# Changing an antibody against an SMI1/KNR4 family protein

The target is an SMI1/KNR4 family protein, and the binder is an antibody Fv. The site consists mostly of loops, with some strand residues, and mixes acidic, polar and nonpolar side chains. Nothing here is measured: the structures and all effects on binding are a model's predictions.

Target sequence: MSKINELWNKEKLPTKDGIYFANGESFSFLAEFYPYVFIKKGESFNLVDFLNKNPDCITTIDIFQKIKIQMGGTCLLGEGSHGSEGFIAYISSDEKLNWVIYFEESNPFINAIELPDKFLEVESSANYRIILDLKNPINIVSIKGIEM

Starting antibody: VH: EVQLQESGPSLVKPSQTLSLTCSVTGDSVKHGQWSWIRKFPGNKLEYMGYILRSGRKFYHPSLKSRISITRDTSKNQYYLQLNSVTTEDTATYYCARLLNGYWGQGTSVTVSS VL: DIVLTQSPATLSVTPGDSVSLSCRASQSVGYNLHWYQQKSHESPRLLIKYVSRSLSGIPSRFSGSGSGTDFTLSINSVETEDFGMYFCQQFSPGSVTFGGGTKLEIK

Numbering runs sequentially along each chain. Each variant is made from, and compared with, the incumbent, the best design so far.

## Light-chain R53->M

Can methionine replace this CDR-L2 arginine?

Prediction: Binding is computed to be much weaker. Arginine rests against target F64, while the variant cannot be placed on the target with confidence. Losing the charged tip may matter, but no reliable contacts show how.

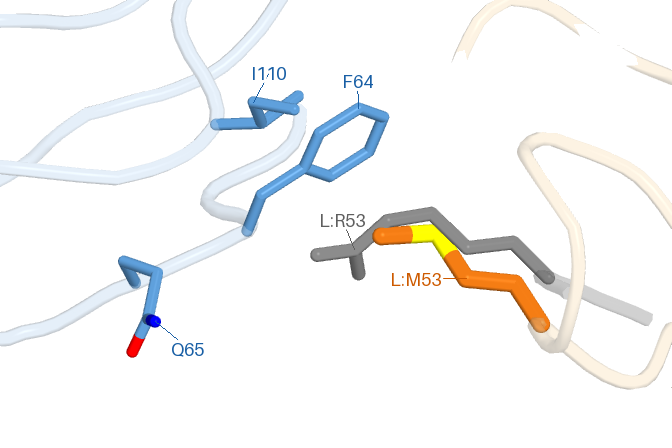
Light-chain R53->M with target F64, Q65 and I110, the old side chain in gray, the new in orange and target residues in blue. Each close-up shows one of several predicted models, with close polar atoms joined by dashes; the description keeps to bonds found in a majority of the models.

## Light-chain Y50->S

What if this CDR-L2 tyrosine becomes serine?

Prediction: The change is computed to be strongly unfavorable. Tyrosine lies against target F64, P108 and S125, a patch serine is probably too small to cover. The variant's binding arrangement is uncertain.

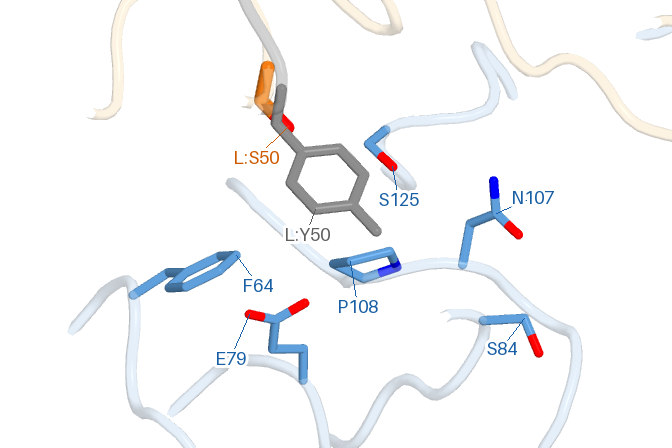
Light-chain Y50->S with target F64, P108 and S125.

## Light-chain G30->L

How does leucine fare in place of this CDR-L1 glycine?

Prediction: Modelled binding is weaker. Glycine only grazes the target, while leucine meets target E123 and N127. However, light-chain S28 loses its hydrogen bond to target N127, and light-chain Y31 its backbone bond and packing with target S125. The added bulk may displace the loop.

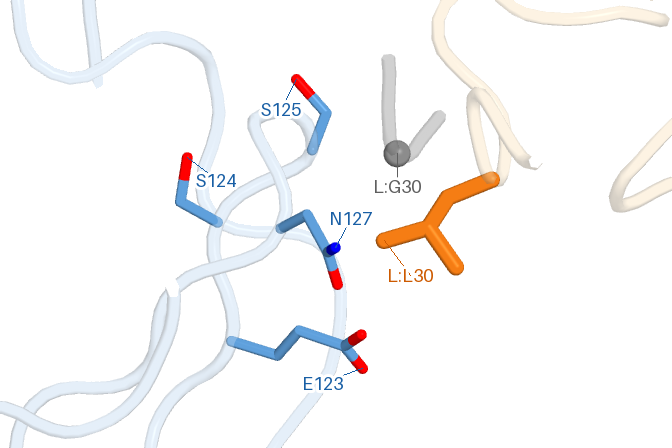
Light-chain G30->L with target E123, S125 and N127.

## Heavy-chain D27->R

What does reversing this CDR-H1 charge do?

Prediction: It is computed to be unfavorable. Aspartate just brushes target H82, whereas arginine hydrogen-bonds to the backbone of target S81. Heavy-chain H31 and R97 also gain contacts, so the contacts leave this outcome unexplained.

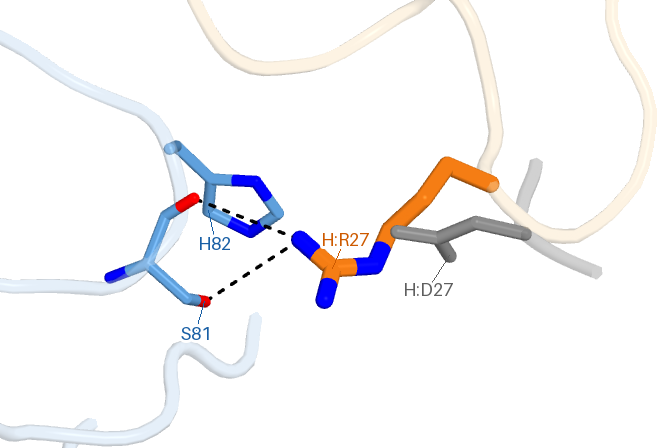
Heavy-chain D27->R with target S81 and H82.

## Light-chain R53->A

What happens with alanine at this CDR-L2 position?

Prediction: Expected binding is far weaker. Alanine probably cannot reach target F64 as arginine does, though the model finds no dependable placement to confirm this.

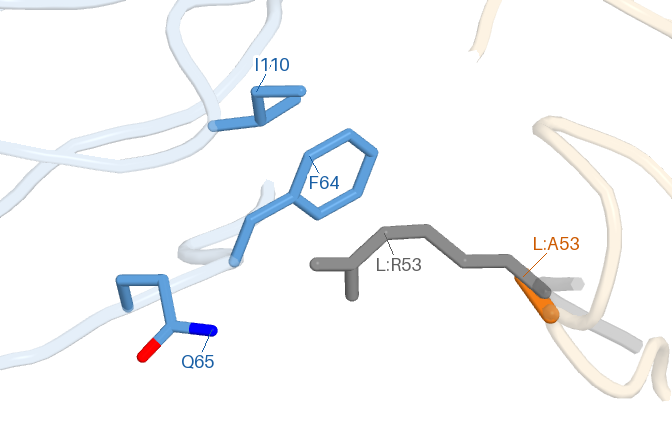
Light-chain R53->A with target F64, Q65 and I110.

## Light-chain S92->I

Does isoleucine suit this CDR-L3 position?

Prediction: The change is computed to be favorable, and the variant becomes the incumbent. Serine makes no lasting target contact, while isoleucine settles against target A126, plausibly burying nonpolar surface. Heavy-chain R56 also gains a hydrogen bond to the backbone of target Y34.

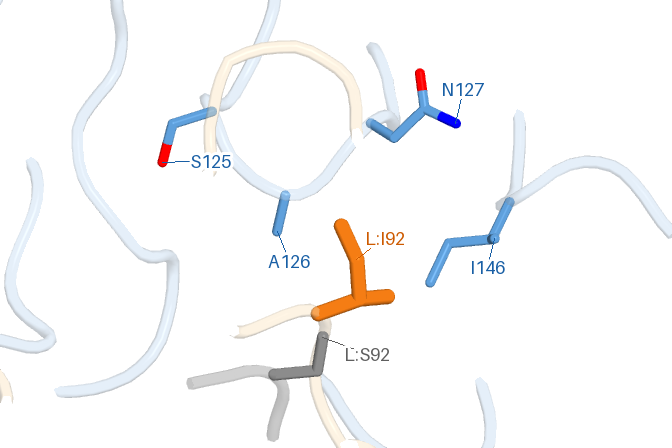
Light-chain S92->I with target S125, A126 and N127.

## Light-chain P93->S

What if the neighboring proline becomes serine?

Prediction: Computed binding weakens. Proline touches target Y34 and A126; serine touches target F33 instead. Hydrogen bonds to the backbone of target Y34 and F64 also disappear. Proline's rigid ring may both supply packing and hold CDR-L3 in shape.

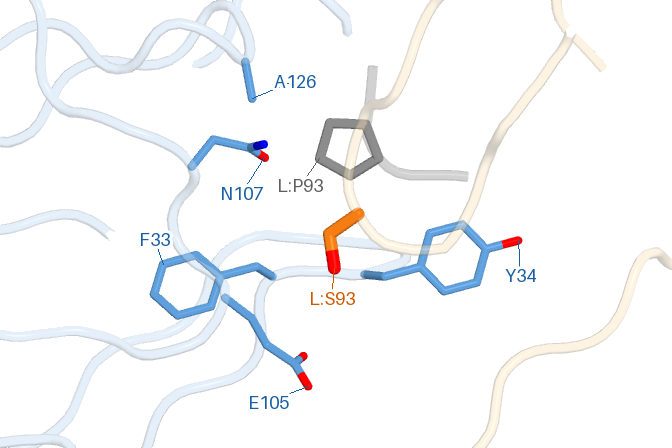
Light-chain P93->S with target F33, Y34 and A126.

## Light-chain Y50->E

Can glutamate stand in for the CDR-L2 tyrosine?

Prediction: This is computed to be highly unfavorable. The ring's contacts with target F64, P108 and S125 vanish, and a negative charge sits near target E79. Lost packing and repulsion probably outweigh gains that include a salt bridge from light-chain R53 to target E79.

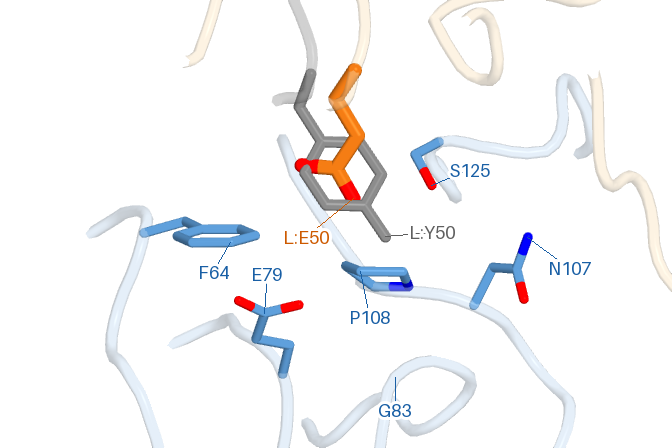
Light-chain Y50->E with target F64, E79 and P108.

## Heavy-chain S54->T

What does threonine's extra methyl group do in CDR-H2?

Prediction: The change is computed to be about neutral, and the incumbent stays. Serine skims target E105, and threonine skims target E104, suggesting that neither contributes much. Hydrogen bonds to the backbone of target Y34 and F64 are lost without evident cost.

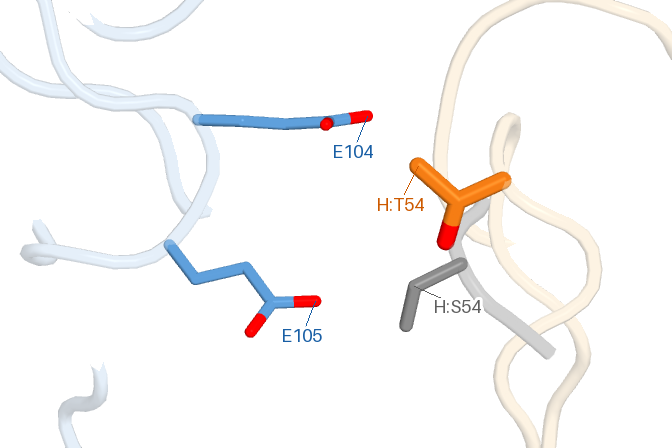
Heavy-chain S54->T with target E104 and E105.

## Heavy-chain L99->F

How does phenylalanine compare with this CDR-H3 leucine?

Prediction: Modelled binding is stronger, making this the incumbent. Leucine contacts target G83, and phenylalanine extends that contact to target S84 and N107. A flat ring may lie well over the backbone that glycine leaves exposed. Heavy-chain S54 also gains a hydrogen bond to target E105, and heavy-chain F58 meets target Y34.

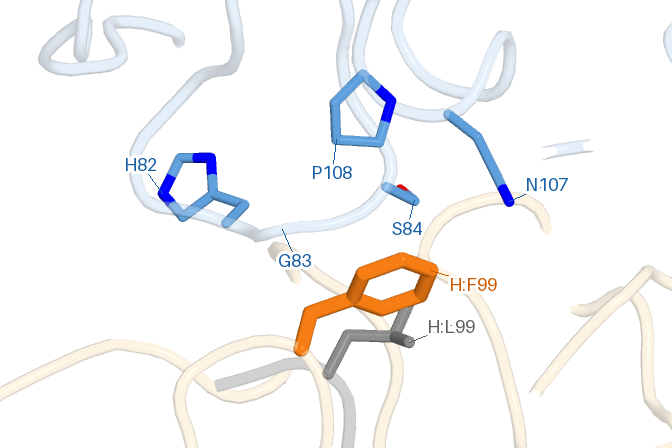
Heavy-chain L99->F with target G83, S84 and N107.

## Light-chain Y31->L

What if leucine replaces this CDR-L1 tyrosine?

Prediction: The swap is computed to be unfavorable. Both residues lean on target I110, so that contact does not explain it. Despite new contacts with target S125 and N107, heavy-chain S54 loses its bond to target E105 and light-chain P93 leaves target Y34, suggesting a shifted fit.

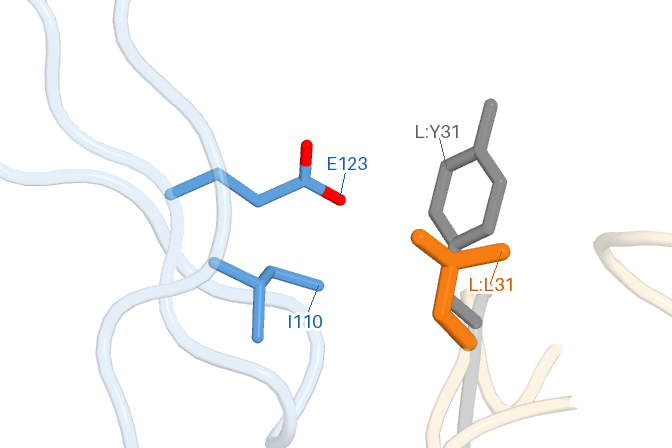
Light-chain Y31->L with target I110 and E123.

## Light-chain R53->M

How does this methionine fare in the current incumbent?

Prediction: Expected binding is weaker. Methionine keeps arginine's packing against target F64 but lacks its hydrogen bond to that residue's backbone. The position seems to reward a polar tip as well as length.

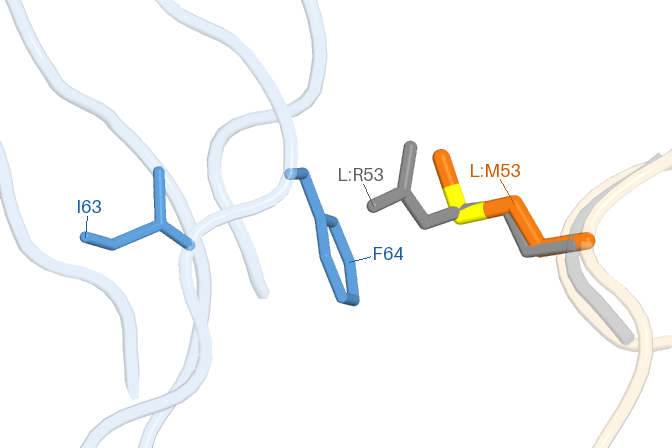
Light-chain R53->M with target I63 and F64.

## Light-chain Y50->K

What about lysine in place of the CDR-L2 tyrosine?

Prediction: It is computed to be very unfavorable. Tyrosine covers target F64, P108 and S125, whereas the variant yields no trustworthy complex. Together with serine and glutamate, this suggests that the ring matters more than charge.

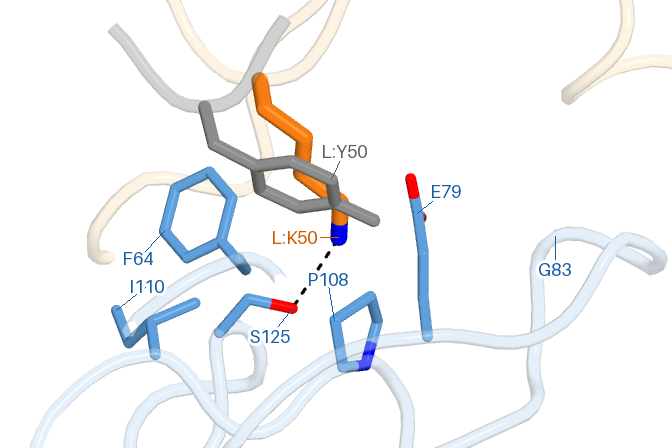
Light-chain Y50->K with target F64, E79 and P108.

## Heavy-chain F99->W

Does tryptophan suit this CDR-H3 position?

Prediction: Computed binding is much weaker. Both rings contact target G83, S84 and N107. Elsewhere, heavy-chain S54 loses its bond to target E105, and heavy-chain R56 and F58 lose contacts with target Y34, although others form. The larger ring may force the antibody to sit differently.

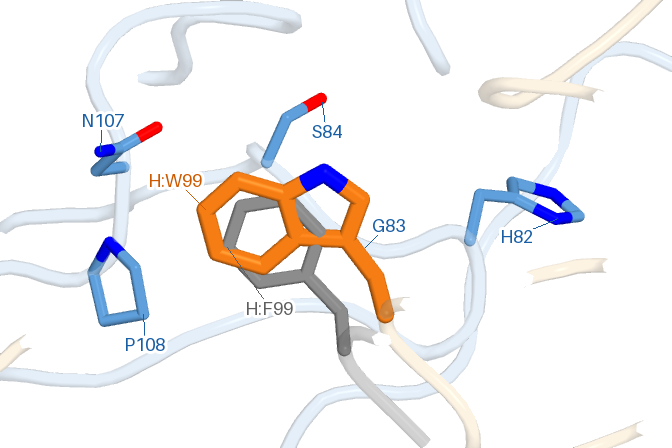
Heavy-chain F99->W with target G83, S84 and N107.

## Light-chain G30->R

What follows from putting arginine at the CDR-L1 glycine?

Prediction: The change is computed to be strongly unfavorable. Glycine hardly reaches target N127; arginine hydrogen-bonds to it and forms a salt bridge with target E123, but approaches the like charge of target R129. Among other rearrangements, heavy-chain R53 loses its salt bridge to target E104. As with leucine, bulk may disturb the fit, here with added repulsion.

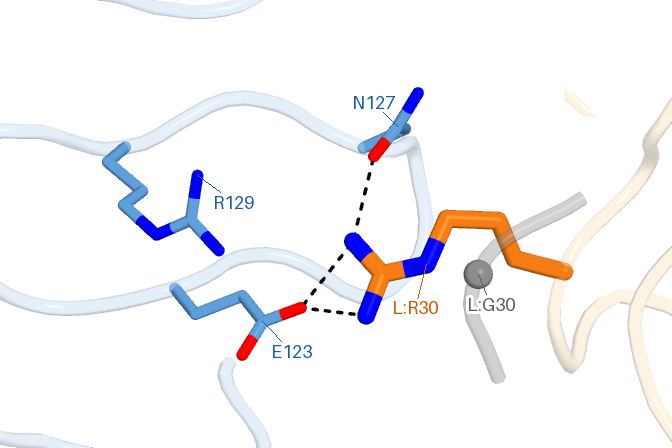
Light-chain G30->R with target E123, N127 and R129.

## Light-chain F91->K

Can lysine take over from this CDR-L3 phenylalanine?

Prediction: Modelled binding is far weaker. Phenylalanine makes only glancing contact with target N107, while lysine bonds to it through its own backbone. Heavy-chain contacts with target Y34 are lost. The ring may support the antibody's own structure, though the contacts do not establish this.

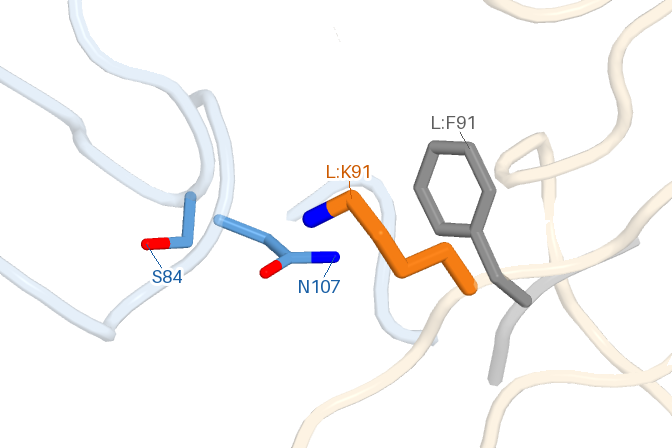
Light-chain F91->K with target S84 and N107.

## Light-chain N32->D

What if this CDR-L1 asparagine becomes aspartate?

Prediction: The change is computed to be favorable and is kept. Asparagine bonds to the backbone of target S125. Aspartate also bonds there, fits against target S125 and A126, and hydrogen-bonds to target N107, whose amide may suit a charged acceptor. Light-chain S28 and Y31 gain hydrogen bonds too, suggesting a better-seated loop, although heavy-chain contacts with target Y34 are lost.

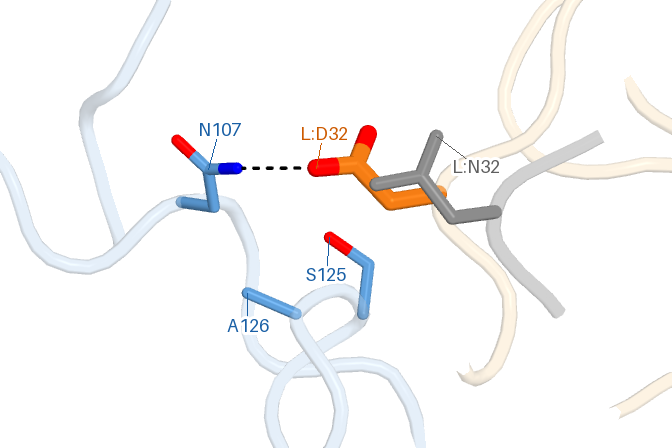
Light-chain N32->D with target N107, S125 and A126.

## Light-chain N32->D and S92->I with heavy-chain L99->F

The best design carries these three changes. Its predicted binding is much stronger than the starting antibody's, and its interface is modelled with confidence.

Final antibody: VH: EVQLQESGPSLVKPSQTLSLTCSVTGDSVKHGQWSWIRKFPGNKLEYMGYILRSGRKFYHPSLKSRISITRDTSKNQYYLQLNSVTTEDTATYYCARLFNGYWGQGTSVTVSS VL: DIVLTQSPATLSVTPGDSVSLSCRASQSVGYDLHWYQQKSHESPRLLIKYVSRSLSGIPSRFSGSGSGTDFTLSINSVETEDFGMYFCQQFIPGSVTFGGGTKLEIK

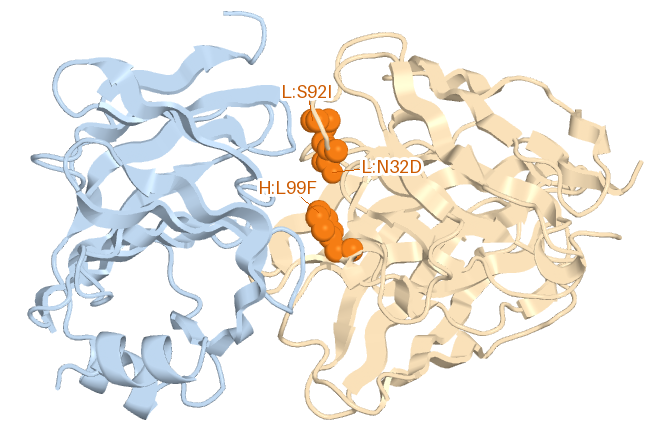
The final complex, with the target in pale blue, the antibody in pale orange and the changed side chains as orange spheres.

## What does this target want from a binder?

The predictions favor aromatic rings at light-chain Y50, over target F64, P108 and S125, and at light-chain Y31, beside target I110. They favor arginine at light-chain 53 against target F64, and phenylalanine over leucine or tryptophan at heavy-chain 99. Around target A126 and N107, they favor nonpolar light-chain I92 and P93 and the hydrogen-bond acceptor D32.

The modelled interface also pairs heavy-chain K30, R53 and R56 with target D56, E104 and E105, and light-chain K49 with target E79. Heavy-chain H31, R97 and N100 hold the target loop at S81 and H82. No variant tests these positions.

The predictions disfavor bulk at light-chain 30, a small or charged residue at light-chain 50, lysine at light-chain 91 and arginine at heavy-chain 27. Several unfavorable variants gain contacts, so each new contact needs weighing against what shifts elsewhere.